The target was an acylphosphatase from the PVC group of bacteria.

Target sequence: MPLVRRRYFFSGHVQGVGFRATCRHLAGGYQVLGHVRNLSDGRVELLAEGSSAEIDRLIEAIKSEMGHYIRETTVHDEPCGEPALTSFAIRL

Starting minibinder: MKPTPKQKKLMKIFRKIFRKIGKKMKKAKPGSPKMRQLLTQADNYLDMAEAEGLPKSFLIELLAIVGF

A model of the two together, with the target as the first chain:
């Protein structure tokens, strides 16, 4: 299965509610590398690399647990592999 | 870029909080409900520290204490 890299942006009441820790915790159940971080504009950025199926499952899990905080989600595809990822981490 | 006197006091408080969380995380079973609770607590306090404008180097220190 080909690897893809996607960058998600979550808008809404997504900072100050444990969103990053929830994402990191949930990511441990899927074959997804990347990071999650708060942006200065109030959004949360989530970078995910894995099969499209694994990324979709992670995103669905996040929305199931935290969706009431999310007003809007946007996504952008990116080239894989640069920079290489070794884990899924909270990033500042 | 220097922290204010208020920020310096908060840094001491946050350091104590994160050390306590880190100690509890060492005792918690990975993947357990207790571990998830501790991770969520650390993230919430990290959000509070960011909102106070504390230095990025200090936020990195807090993350290191809890293994993020």
């Amino acid at each position: 299965m080909p690897l893809v890299r996607r960058r998600y942006f979550f808008s809404g009441h997504v900072q100050g509610v444990g969103f990053r820790a929830t994402c990191r915790h949930l990511a441990g159940g899927y074959q997804v590398l990347g990071h999650v971080r708060n942006l200065s504009d109030g959004r949360v950025e989530l970078l995910a690399e894995g099969s499209s199926a694994e990324i979709d499952r992670l995103i669905e899990a996040i929305k199931s647990e935290m969706g009431h905080y999310i007003r809007e989600t946007t996504v952008h595809d990116e080239p894989c592999g640069e920079p290489a990822l070794t884990s899924f981490a909270i990033r500042l | 870029m220097k922290p204010t006197p208020k920020q310096k006091k908060l840094m001491k408080i946050f350091r104590k909080i994160f050390r306590k969380i880190g100690k509890k995380m060492k005792k918690a079973k990975p993947g357990s409900p207790k571990m998830r609770q501790l991770l969520t607590q650390a993230d919430n306090y990290l959000d509070m520290a960011e909102a106070e404008g504390l230095p990025k180097s200090f936020l990195i220190e807090l993350l290191a204490i809890v293994g993020f």

All structures and outcomes here were computed rather than measured, so treat them as likely but unverified predictions.

The first trial was L46W, in the binder's second helix, where the leucine only grazed the target's R20 and L92. The prediction was that L46W may render the binder less potent at binding than the starting design. The variant had no reliable bound pose, so there were no new contacts to read. Tryptophan may have been too bulky. The starting design remained the baseline, the best design so far.

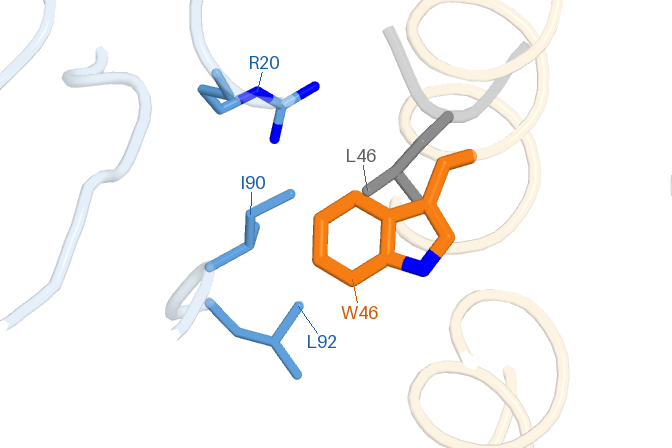
L46W near target R20, I90 and L92, with the old side chain in gray, the new one in orange and target residues in blue. In every panel, a dashed line is a polar contact in that particular model; the discussion ignores those that don't recur across predictions.

Next came I60K, in the third helix, replacing an isoleucine that brushed target L92. So here's the deal with I60K: it was predicted to bind about as well as the baseline, and it wasn't kept. Lysine also just brushed L92. Elsewhere, binder T40 gained packing on target V17, while binder K56 lost its packing on L92. Position 60 was probably peripheral enough to tolerate a charge.

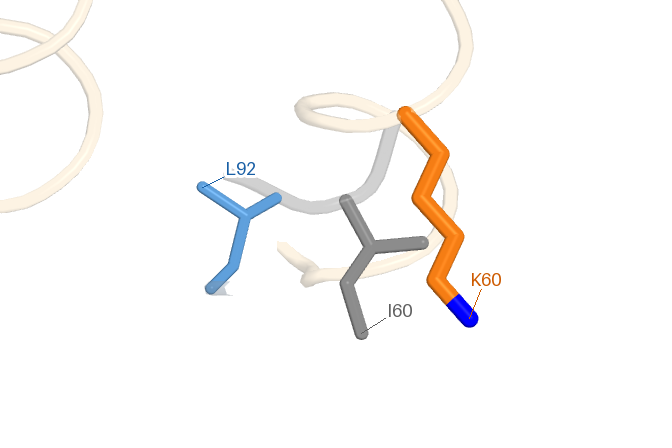
I60K beside target L92.

F68Y added a hydroxyl to the binder's C-terminal phenylalanine, which rested against target R24 and I90. Here's my read on the F68Y prediction: probably a loss in affinity. The binder could no longer be placed with confidence. One possible reason is that the polar hydroxyl was unwelcome near greasy I90.

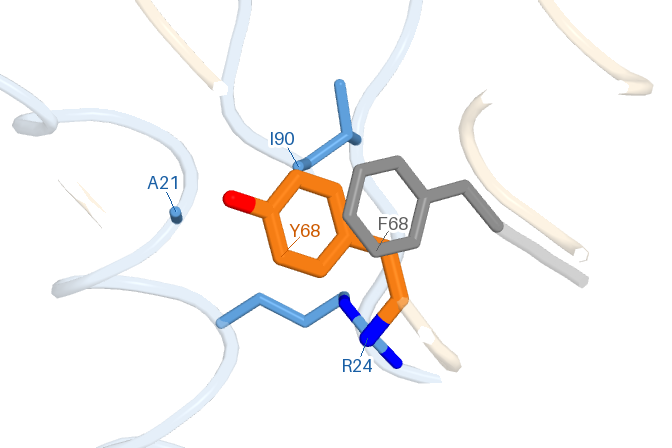
F68Y with target A21, R24 and I90.

F68A removed the same ring, the one lying against target R24 and I90. Once F68A was introduced, modelled binding became weaker than the baseline's. No dependable pose emerged, but alanine's methyl group was probably too short to cover the surface the ring had covered.

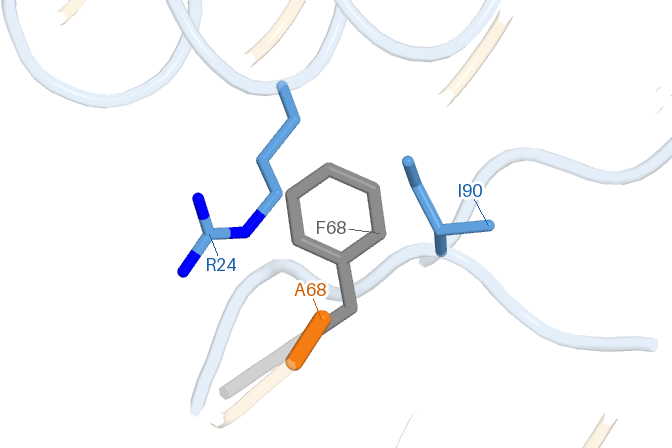
F68A laid onto the earlier design's pose, with target R24 and I90.

L63Y changed a third-helix leucine that sat against target L92. The modelling suggested that L63Y may leave the binder less potent at binding than the baseline. Its placement was uncertain. Two leucines make a natural hydrophobic pair, and a larger, polar-tipped ring may have spoiled the fit.

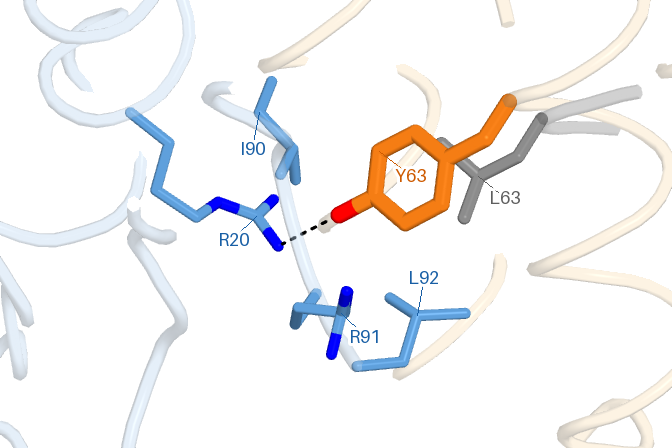
L63Y with target R20, I90, R91 and L92.

D43K reversed a charge in the second helix, where the aspartate nestled against target G18, R20 and A21 and formed a salt bridge with R20. The deal with this variant was worse predicted binding, with no trustworthy pose. The likely cause was electrostatic, since lysine would repel the arginine that aspartate had attracted.

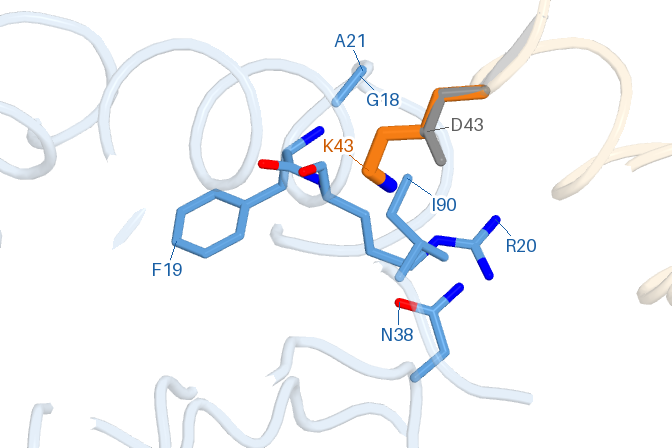
D43K laid onto the earlier design's pose, with target G18, R20, A21 and their neighbors.

D43T swapped that salt-bridging aspartate for a small, neutral residue. My read on the computed result: probably lower affinity than the baseline. The pose was again unresolved. Together with D43K, this suggested that avoiding repulsion wasn't enough, and that target R20 needed a negative partner here.

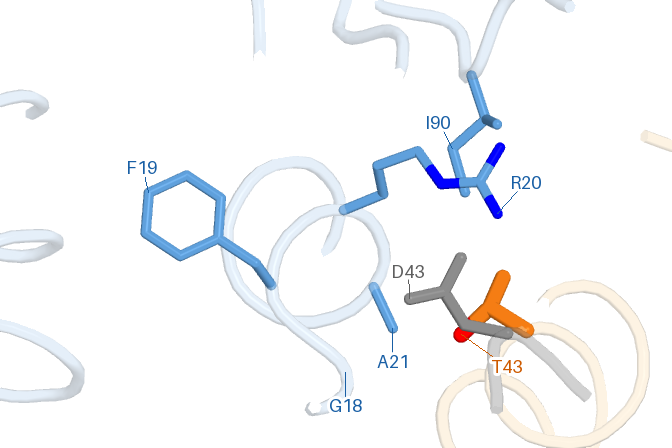
D43T with target G18, F19, R20, A21 and I90.

L46F put a phenyl ring where the binder's leucine lightly touched target R20 and L92. With L46F in place, the design became a weaker binder in the prediction, and no convincing pose was found. Both aromatic replacements had now hurt, hinting that room at position 46 was limited despite its sparse target contacts.

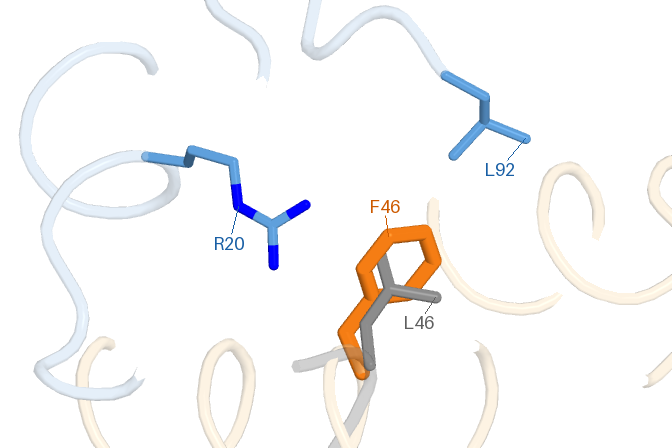
L46F beside target R20 and L92.

P30S changed a proline in the loop before the binder's second helix, a residue with no consistent target contact. The prediction was that P30S may render the binder far more potent at binding than the baseline. The serine hydrogen-bonded to target H25. Other contacts appeared too: binder L39 packed against target T22, binder T40 hydrogen-bonded to the backbone of target V17, and binder F68 met H25. Serine supplies a hydroxyl and frees the backbone from proline's ring, and either could have helped the binder settle in. The P30S design became the baseline.

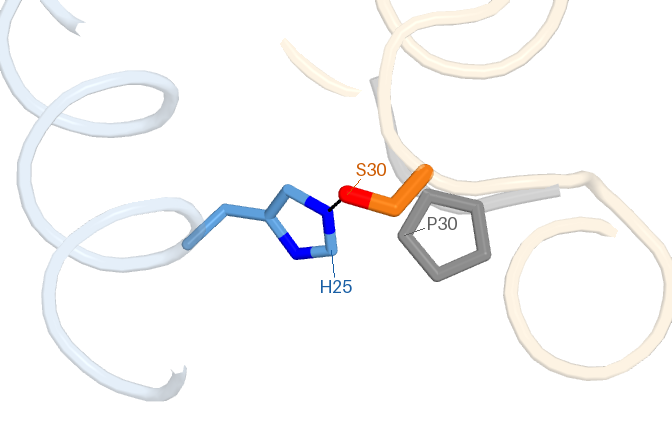
P30S and target H25, with the old binder laid onto the new pose.

On that background, D47K reversed another second-helix charge, at an aspartate that formed a salt bridge with target R20. So here's the deal with D47K: predicted binding was far worse. The lysine only skimmed target Q15, G16 and R20. Binder D43 also lost its packing on R20, and the newly gained contacts of binder L39 and T40 vanished. A positive charge near the arginine probably unsettled much of the helix.

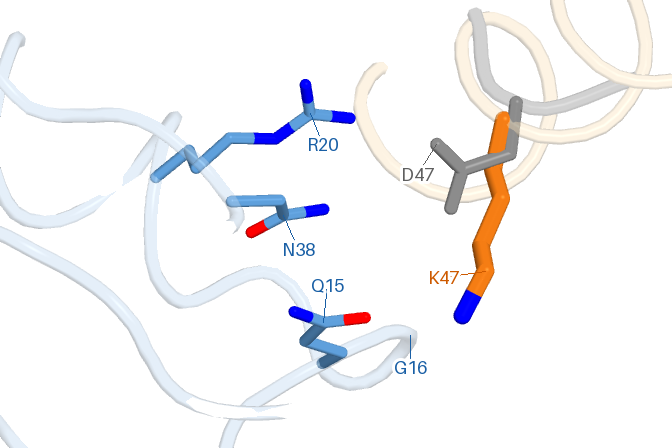
D47K with target Q15, G16, R20 and N38.

F68M replaced the terminal ring, which by now lay against target A21, R24, H25 and I90. My read on this prediction: probably a large loss in affinity. Methionine made only glancing contact with A21, R24 and I90. Binder E50 gained a salt bridge to target R20, but binder M35, L39 and T40 lost interactions with target H25, T22 and V17, respectively. A slender, flexible chain may have been a poor anchor for this patch.

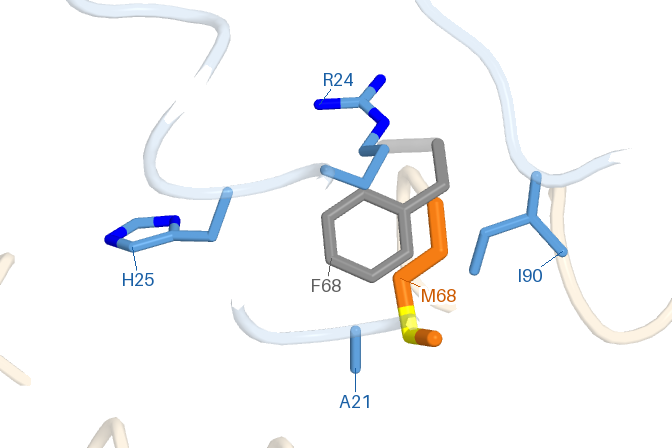
F68M with target A21, R24, H25 and I90.

N44H altered a second-helix asparagine that was just within reach of target G16 and V17. Once N44H was introduced, the binder was expected to hold on more weakly. Histidine found no lasting target contact, and binder D43 lost its packing on target A21. The ring may have fitted awkwardly beside the target's loop, though the contacts offered little explanation.

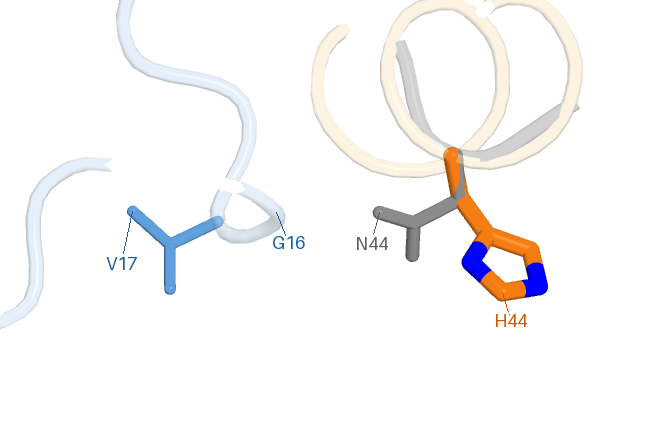
N44H beside target G16 and V17.

L46F was then tried with P30S present, the leucine still only grazing target R20 and L92. The modelling indicated that it may render the binder far less potent at binding than the baseline. As before, the variant couldn't be reliably positioned. The loop mutation had apparently made no room for a ring at position 46.

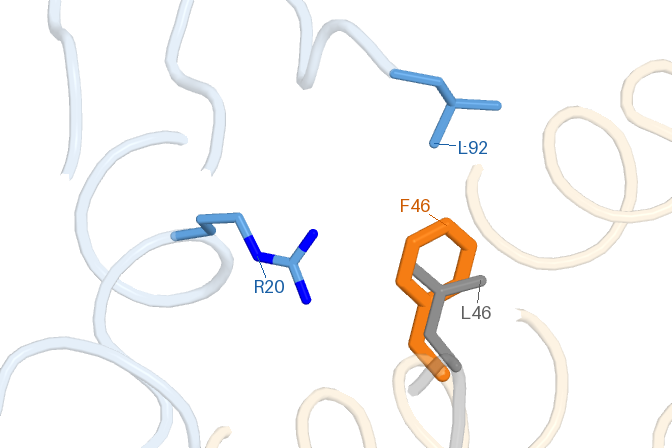
L46F on the P30S background, with target R20 and L92.

L39M changed a second-helix leucine that pressed against target A21, T22 and H25. The deal here was far worse predicted binding, with no dependable pose to inspect. Both residues are hydrophobic, so leucine's compact, branched shape was probably what suited this face of the target's helix.

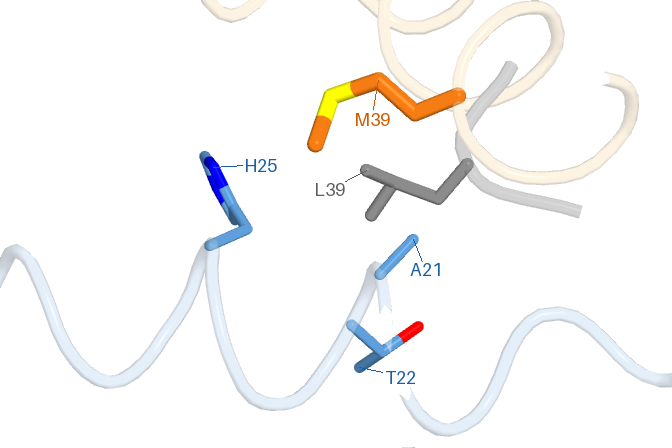
L39M with target A21, T22 and H25.

G31F placed a large side chain in the binder's loop, where glycine had made faint contact with target E65. Here's my read on G31F: probably no real difference in computed affinity. The ring leaned on target L26, and binder S30 gained a backbone hydrogen bond to target H25, but binder F68 lost its packing on H25. The gains and the loss may have cancelled out. The baseline kept its glycine.

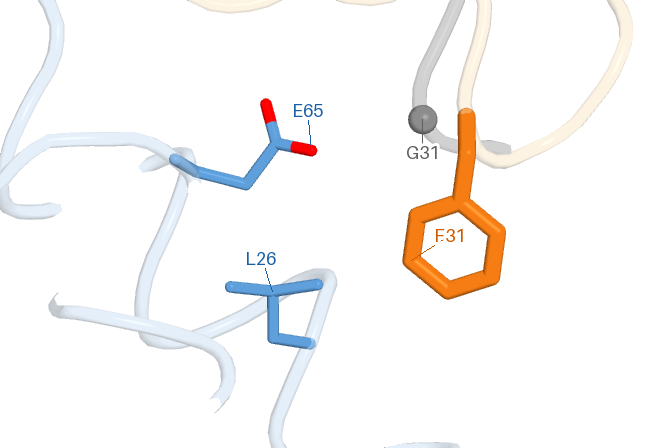
G31F with target L26 and E65.

T40S removed a methyl group from the second-helix threonine that both packed against target V17 and hydrogen-bonded to its backbone. Once T40S went in, modelled binding became far weaker, and the pose was uncertain. Serine still has a hydroxyl, so the methyl probably mattered, either for packing or for keeping that hydroxyl aimed at the backbone.

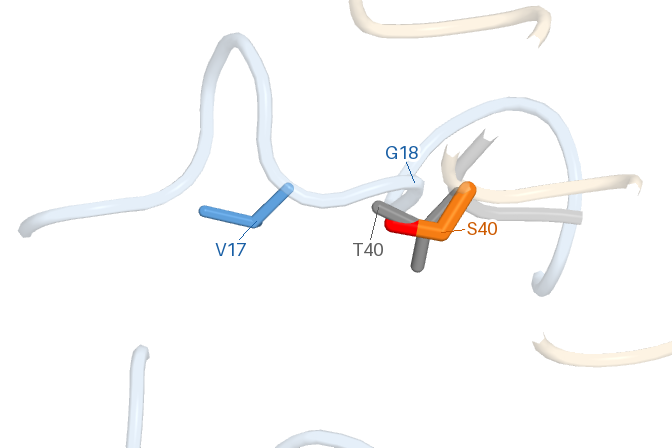
T40S beside target V17 and G18.

S30L replaced the loop serine that hydrogen-bonded to target H25. By prediction, S30L may render the binder far less potent at binding than the baseline. Leucine lay against H25 without the hydrogen bond. Binder F68 gained a backbone hydrogen bond to target R24, but binder L39, T40 and D43 lost interactions with target T22, V17 and A21, respectively. This suggested that serine's small, polar side chain had contributed something beyond the removal of proline.

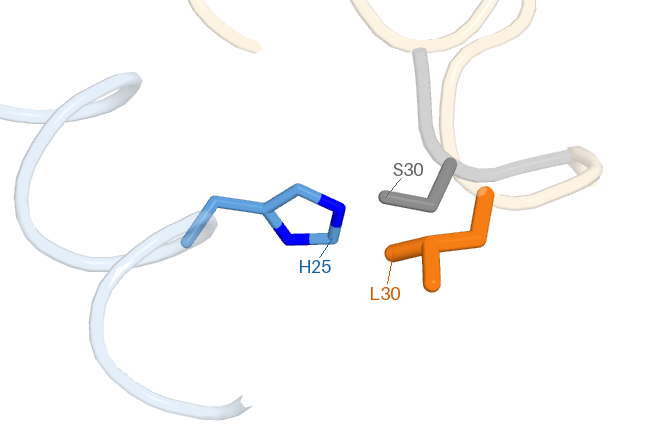
S30L beside target H25.

F68L put a branched aliphatic residue in place of the ring that covered target A21, R24, H25 and I90. So here's the deal with F68L: it was predicted to bind better than the baseline. Leucine kept the packing on A21, R24 and H25, though not on I90. Binder T40 gained packing on target G18, and binder K56 hydrogen-bonded to the backbone of target L92. Meanwhile, binder D43 lost a hydrogen bond to the G18 backbone, and binder L63 came off L92. Leucine may have fitted more neatly than either ring, with more reach than alanine and less flexibility than methionine. The mutation was kept.

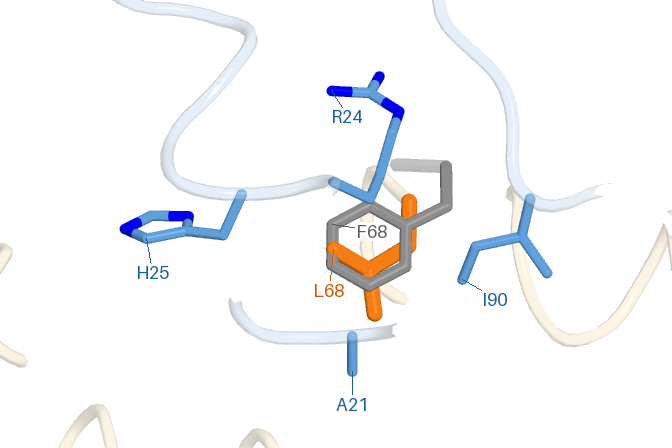
F68L with target A21, R24, H25 and I90.

The best design overall was P30S/F68L, which had a confidently modelled interface and was predicted to bind far better than the starting design.

Final sequence: MKPTPKQKKLMKIFRKIFRKIGKKMKKAKSGSPKMRQLLTQADNYLDMAEAEGLPKSFLIELLAIVGL

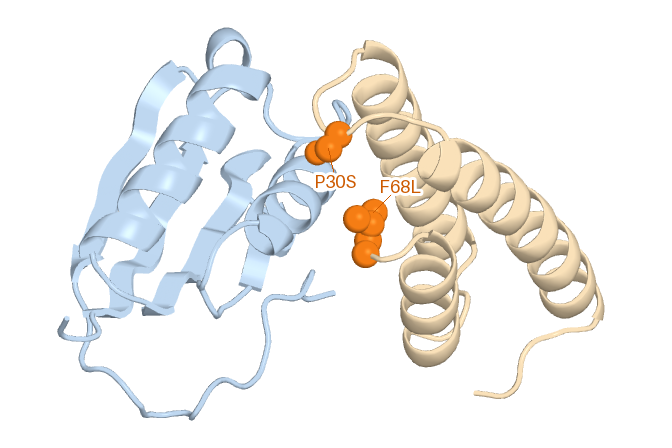
The final complex, with the target in pale blue, the binder in pale orange and the P30S/F68L side chains as orange spheres.

So what does this target want from a binder? The predictions favored a second helix that offered two acidic residues, D43 and D47, to target R20. On the same helix, they favored leucine at 39 against target A21 and H25, and threonine at 40 to pack on and hydrogen-bond to the target's loop at V17. Away from that helix, they preferred a small hydrogen-bonding serine at binder position 30, facing target H25, and a medium-sized, branched hydrophobic residue at 68, against target A21, R24 and H25.

Several other contacts completed the modelled interface. Binder M35 rested on target H25, binder R36 formed a salt bridge with target E65, binder K56 and L59 engaged target L92, and binder L63 lay against target I90. Of these positions only 63 was mutated, so the preferences of the rest remain untested.

The predictions argued against losing the negative charge at binder position 43 or reversing it at 47, against aromatic rings at 46, and against histidine at 44, tyrosine at 63, and proline or leucine at 30. At 68, tyrosine, alanine and methionine all fared worse than phenylalanine. Even conservative swaps deserve care, since L39M and T40S both brought large losses in predicted binding.